# Fitting a nanobody to an acyl-CoA dehydrogenase family protein

A protein surface that mixes charged and oily side chains poses a double problem: a partner must cover the nonpolar groups while replacing the water stripped from the polar ones. Such a site, built from helices and adjoining loops, lay on an acyl-CoA dehydrogenase family protein from an unclassified Novosphingobium. The binder was a 124-residue nanobody, numbered sequentially along its chain. All structures and binding effects here were computed, not measured.

Target sequence: MSNPGMDADVFEQFIDQLKRYVRDRLLPAEAQVIADDRIPDDLLAEMRDMGLFGLTMPVEYGGSGMNVSQYVETIRVLSYALPAYRSITSINLGMVCSALVKSGTEEQKAEWLPRLAAGEIA

Starting nanobody: DVQLVESGGGLVQPGGSLRLSCAYSGSIFSILHVDWYRQAPGKERELVAGIPILIRGPADSTNYADSVKGRFTISRDSAKNTVYLQMNSLKPEDTAVYYCNAGYRDGTGYYNYWGQGTQVTVSS

Computed backbone of the complex, before any changes:
């Protein structure tokens, strides 16, 4: 996956947003996440709309189009919170999205990559 | 829930400037974008400018109606949860009630929330 990356100004705004999201939503929810052993549906919906399930997926498939450097920085910020938040964002991208991007037919990519970027199939 | 409060309207002479503010509150991480609309007397409400709030990719950008390009600037201050519309070189045809609109999405669907509007009057 050789994305050109987000514009530097857009990525800076995204990181600032993510830091506020971690502070205001993810960290305060940690006791509930631990107690319930699951991430609440309202947090999952917010994470989907922020694009956290399709960070390195190409923009044409509904992803954020991050390059490797931007992805690593994004994961670093998420790592201030529970590992569960990071794990759910990386599973779709690491195993399934990479296989489809590299080896899938155009029809398979058009069908499945947007759904994976939206977090519909985890 | 989402609430929007507009401010900054008023009476101004042609060629003058005003800055409108739209403070948004509530479930702010479910707000995808904020737009300014306007409605002149006897006309339908029309889009003026829009700005993404939830940043997710390189396609996120501001947009403007052709009639205001080069004269109006939309911007935001995410620390204050506020969107601004800087209106320069105002003309009598810019006279309207200006409304702030938020595009909101959660698990049940996509919704628009509207402010109450602020009057802008451009006359000699």

Each round made substitutions in the baseline, the best design up to that point.

## Round 1: L32F and R105S

Swapped into the baseline, L32F and R105S severely impaired predicted binding. Leu32 in CDR1 had rested against target Asp49, with which Arg105 in CDR3 formed a salt bridge. Serine cannot supply that charge, but the variant had no reliable pose, and the two effects could not be separated.

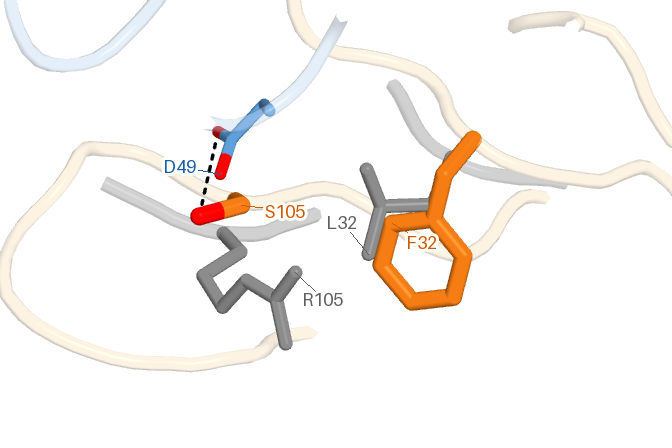
L32F and R105S near target Asp49, with old side chains gray, new ones orange and target residues blue. Here and below, any dashes link polar atoms that lie close in one sampled model; the description keeps to bonds found in a majority of the models.

## Round 2: G57Y and P58A

Predicted affinity following G57Y and P58A probably decreased. In CDR2, Tyr57 only grazed the target, as glycine had, while Ala58 kept proline's contact with target Met6 but lost Val59. The added ring apparently bought little packing.

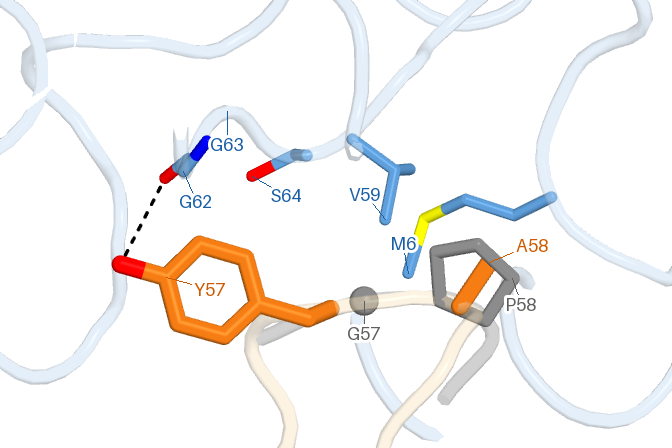
G57Y and P58A with target Met6, Val59, Gly62, Gly63 and Ser64.

## Round 3: I55S and P58Q

Modeling suggested that, upon I55S and P58Q, the binder lost much of its affinity. Ile55 in CDR2 had lain against target Phe14, its backbone hydrogen-bonded to Gln17. Both substitutions put polar groups at nonpolar contacts, a plausible cost, though no dependable pose emerged to test this.

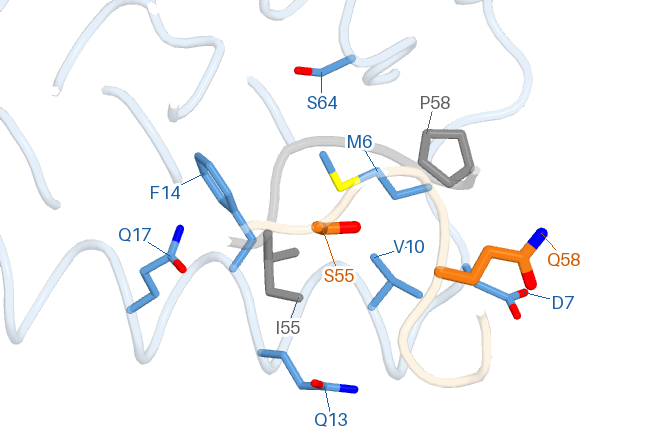
I55S and P58Q, overlaid on the earlier pose, with target Met6, Phe14 and Gln17.

## Round 4: L54H

L54H greatly weakened modeled binding. Leu54 in CDR2 had nestled against target Asp49 and Met50, and the variant could not be placed with confidence. Flat, polar histidine was presumably a poor replacement for an aliphatic side chain beside methionine.

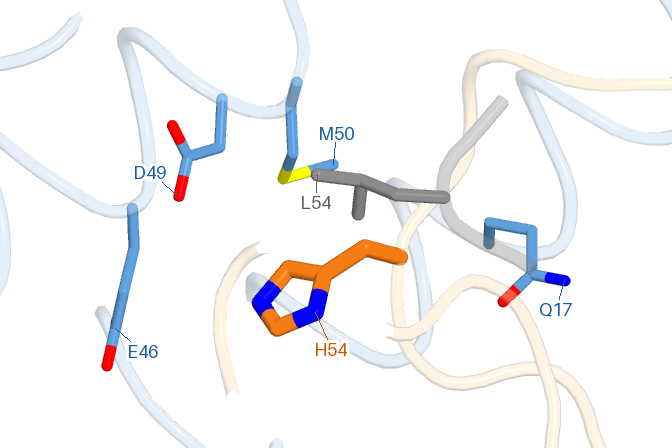
L54H with target Gln17, Glu46, Asp49 and Met50.

## Round 5: R105Y

Computed affinity following R105Y fell steeply, and no trustworthy pose remained. Tyrosine can donate a hydrogen bond but carries no positive charge. Made alone, this substitution implicated arginine's salt bridge to target Asp49 as an anchor.

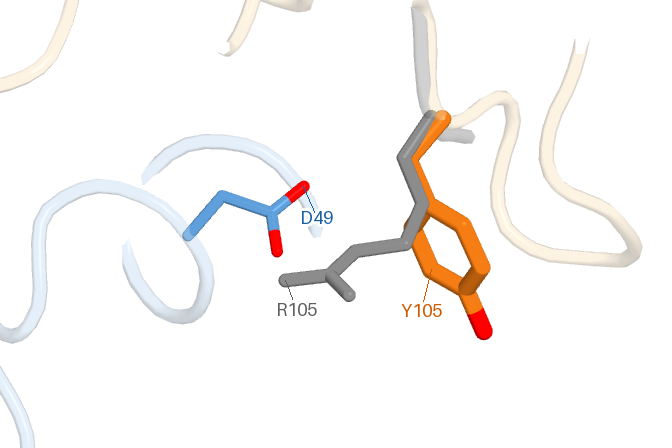
R105Y, overlaid on the earlier pose, with target Asp49.

## Round 6: I53L

Modeling suggested that, upon I53L, the binder lost affinity. Both isomers at this CDR2 position merely brushed target Gln17, so the contacts did not explain the loss.

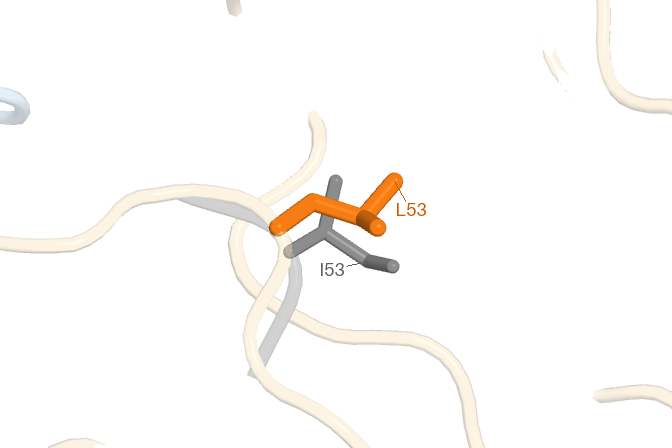
I53L, with no target residue near enough to be drawn.

## Round 7: F29M and R105H

Introduced together, F29M and R105H sharply impaired predicted binding and left the pose uncertain. Phe29 in CDR1 had lain against target Arg20, Tyr21, Arg25 and Glu46. Methionine lacks that broad ring, and histidine is too short and usually too neutral to mimic Arg105 at target Asp49. Either could have mattered.

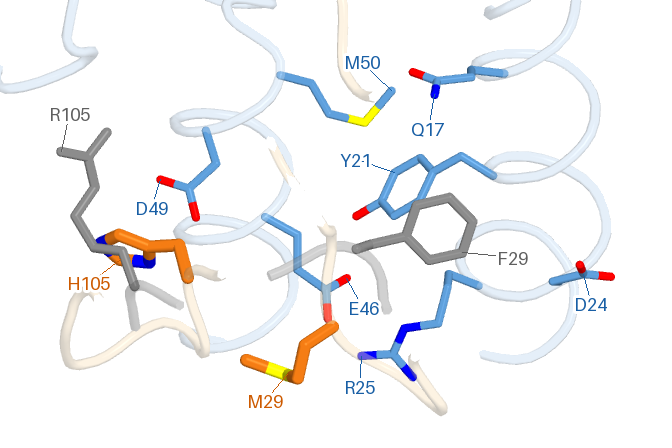
F29M and R105H with target Tyr21, Arg25, Glu46 and Asp49.

## Round 8: L54R and R105D

Expected affinity following L54R and R105D dropped far below the baseline, with no credible pose. Asp105 would face target Asp49 with a like charge, and Arg54 would bring a charge to leucine's nonpolar contact with target Met50. Moving the arginine evidently did not preserve its benefit.

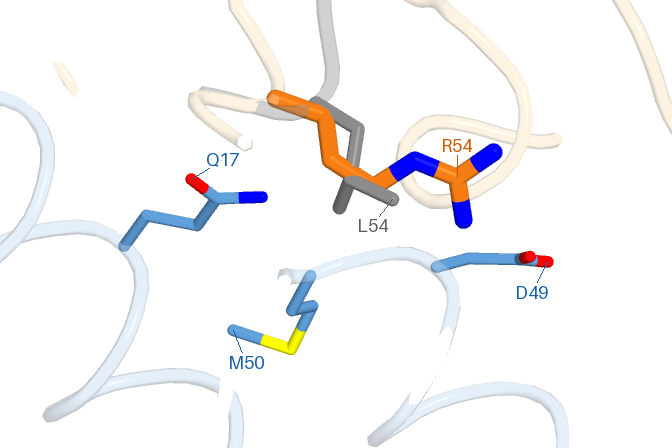
L54R with target Gln17, Asp49 and Met50.

## Round 9: R56Q

Modeling suggested that, upon R56Q, the binder lost affinity. Arg56 in CDR2 had stretched along target Met50 and Gly51, its backbone hydrogen-bonded to Ser64. Glutamine offers the same backbone, so its shorter, neutral side chain was the likely cause, although its pose was unresolved.

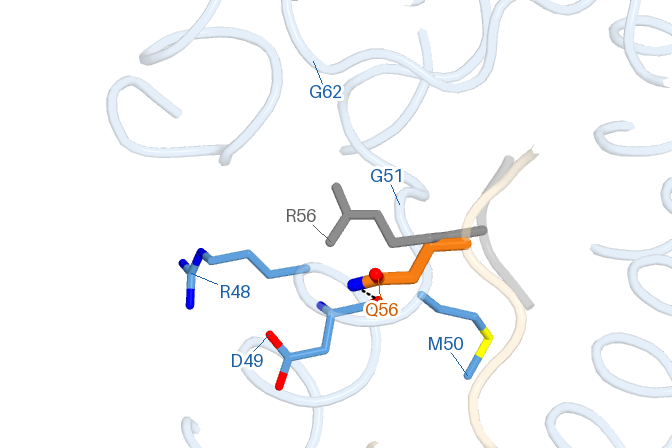
R56Q with target Arg48, Asp49, Met50, Gly51 and Gly62.

## Round 10: F29Y and P58G

Swapped into the baseline, F29Y and P58G boosted predicted binding. Tyr29 kept ring contacts with target Tyr21, Arg25 and Glu46, and added hydrogen bonds to Asp24 and the Arg20 backbone. Gly58 gave up proline's packing and only skimmed the target, while binder Ile55 gained packing against Gln17.

A hydroxyl that finds polar partners offers an attractive explanation, but glycine's flexibility may also have helped CDR2 settle. Both substitutions were carried forward.

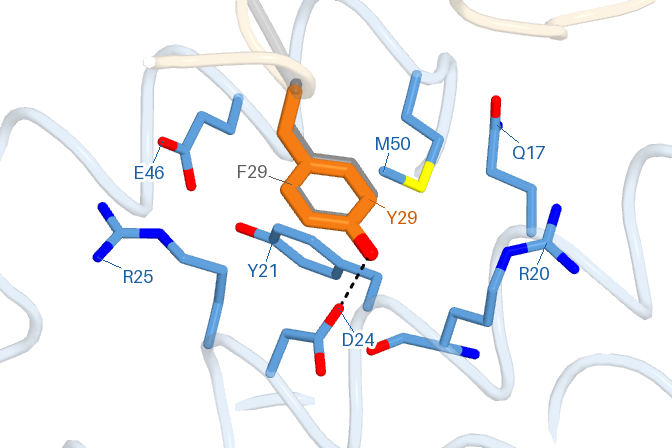
F29Y with target Arg20, Tyr21, Asp24, Arg25 and Glu46.

## Round 11: Y29F and L54R

Predicted affinity following Y29F and L54R decreased greatly, and no pose was convincing. The pair removed the hydroxyl near target Asp24 and the leucine at target Met50. Phenylalanine had served in the starting design, casting suspicion on Arg54 without isolating it.

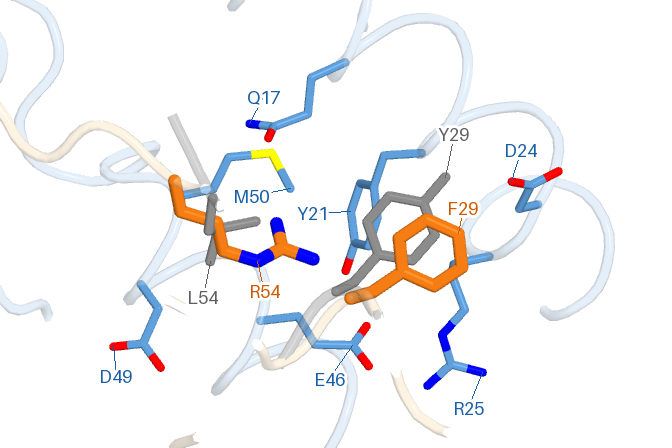
Y29F and L54R, overlaid on the earlier pose, with target Tyr21, Asp24, Asp49 and Met50.

## Round 12: R56Q

Modeling suggested that, upon R56Q in the new baseline, the binder lost a great deal of affinity, along with any well-defined pose. Here Arg56 had also hydrogen-bonded to the backbone of target Gly62, which glutamine may have been too short to reach.

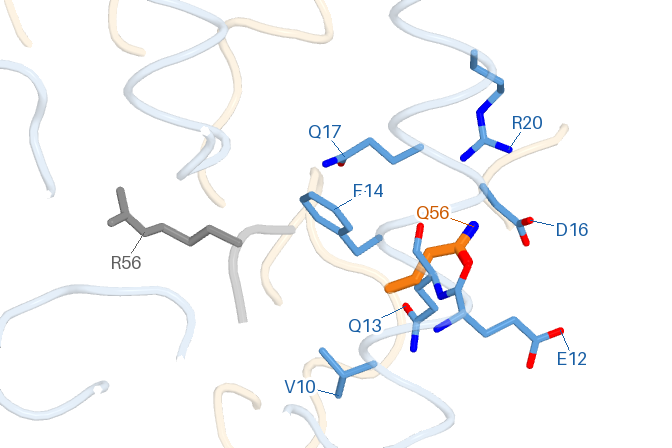
R56Q, overlaid on the earlier pose, with target Gln13, Phe14, Gln17 and Arg20.

## Round 13: I53S and L54D

Together, I53S and L54D badly impaired computed binding, leaving no secure pose. Ile53 had made only glancing contact with target Gln17. Asp54 would replace leucine's packing with a carboxylate beside target Asp49, a likely repulsion, though Ser53 may have contributed.

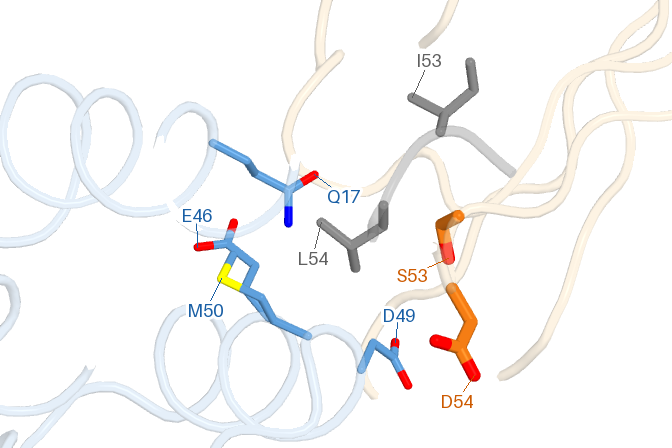
I53S and L54D, overlaid on the earlier pose, with target Gln17, Glu46, Asp49 and Met50.

## Round 14: S30L

Modeled affinity following S30L fell sharply. In CDR1, leucine pressed against target Glu46, which serine had scarcely met, but neighboring Tyr29 lost its hydrogen bond to the target's Arg20 backbone. The added bulk may have shifted the loop while shielding a carboxylate from water.

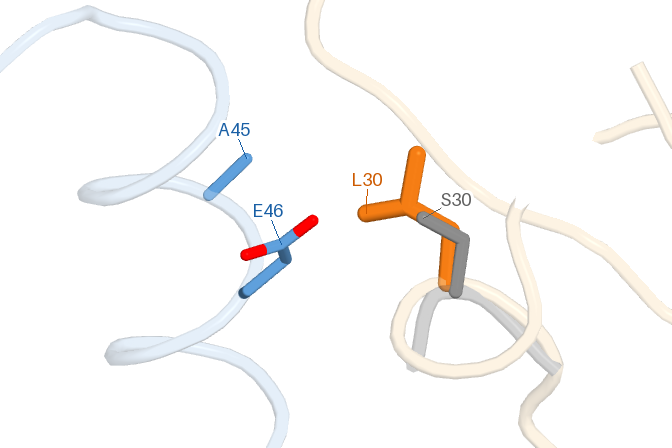
S30L with target Ala45 and Glu46.

## Round 15: R56S and G58I

Modeling suggested that, upon R56S and G58I, the binder lost much affinity. Serine could not match arginine's reach to target Met50, Gly51 and Gly62, and branched isoleucine would restrict the backbone at position 58. With no reliable pose, their shares of the loss remained unknown.

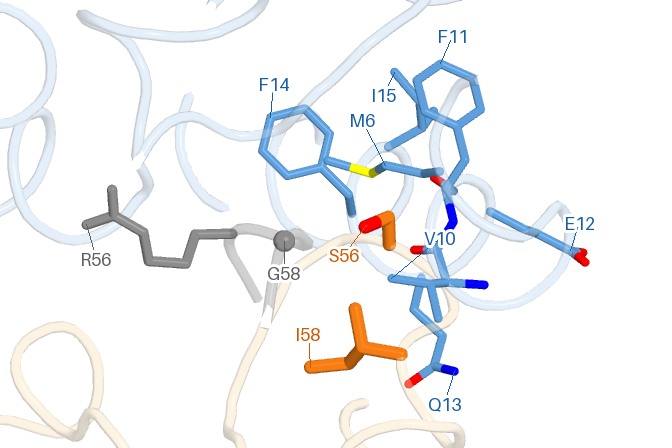
R56S and G58I, overlaid on the earlier pose, with target Met6, Val10, Gln13 and Phe14.

## Round 16: Y110R

Swapped into the baseline, Y110R strengthened predicted binding. Tyr110 in CDR3 had made no lasting target contact, whereas Arg110 formed a salt bridge with target Asp49. Binder Arg105 kept its own bridge and gained packing against target Ala45. The added charge apparently reinforced an existing anchor, and Y110R was carried forward.

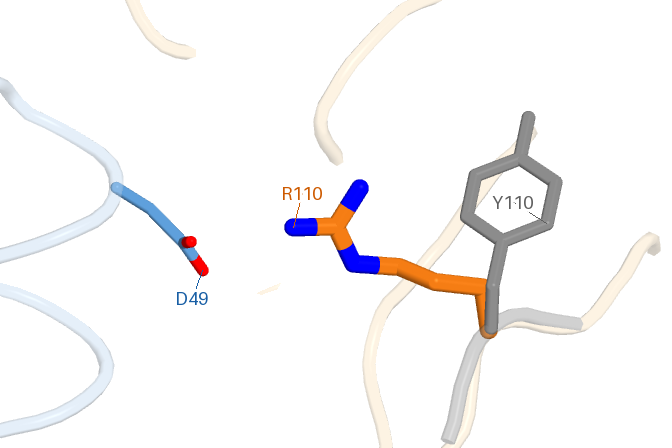
Y110R with target Asp49.

## Round 17: V34I and G57Y

Computed affinity following V34I and G57Y decreased greatly. Neither side chain at CDR1 position 34 engaged the target steadily. Tyr57 settled against target Gly63 and Ser64, where glycine had only grazed Met6 and Val10, but binder Arg110 lost its salt bridge to Asp49. Either substitution might have shifted the fit.

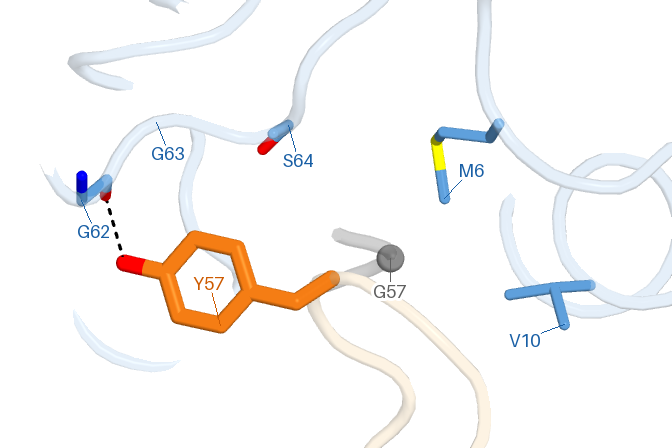
G57Y with target Met6, Val10, Gly62, Gly63 and Ser64.

## What the predictions favored

The best design, from round 16, carried F29Y, P58G and Y110R. Its predicted binding was far better than the starting nanobody's, with moderate confidence in the interface. In its model, binder Gly58 made a backbone-to-backbone hydrogen bond with target Ser64, and the binder's framework Arg76 hydrogen-bonded to target Gln13.

Final nanobody: DVQLVESGGGLVQPGGSLRLSCAYSGSIYSILHVDWYRQAPGKERELVAGIPILIRGGADSTNYADSVKGRFTISRDSAKNTVYLQMNSLKPEDTAVYYCNAGYRDGTGRYNYWGQGTQVTVSS

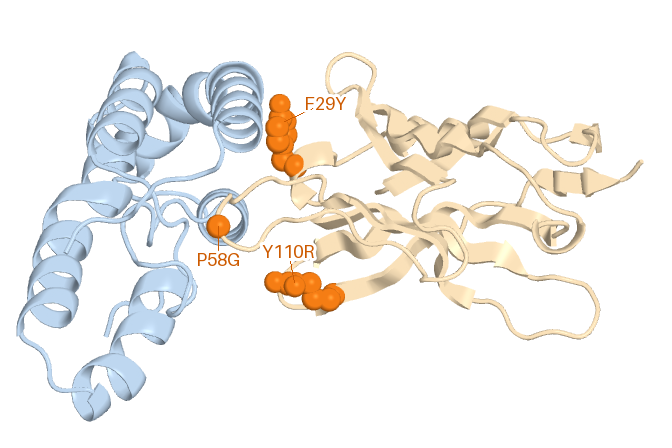
The final complex, with the target pale blue, the binder pale orange and side chains that differ from the start as orange spheres.

The predictions favored long, positively charged side chains at binder positions 105 and 110, converging on target Asp49 beside binder Leu32. They favored leucine at 54 against target Met50, and arginine at 56 reaching toward the target's Gly62 backbone. With support only from paired substitutions, they also favored nonpolar Ile55 against target Phe14, tyrosine at 29 between target Tyr21 and Asp24, and glycine at 58.

They disfavored polar or charged replacements at 54, loss of arginine at 56 or 105, and even a conservative change of Ile53. Added bulk fared poorly at 30 and, in paired substitutions, at 57: where it created new packing, a hydrogen bond or salt bridge was lost elsewhere.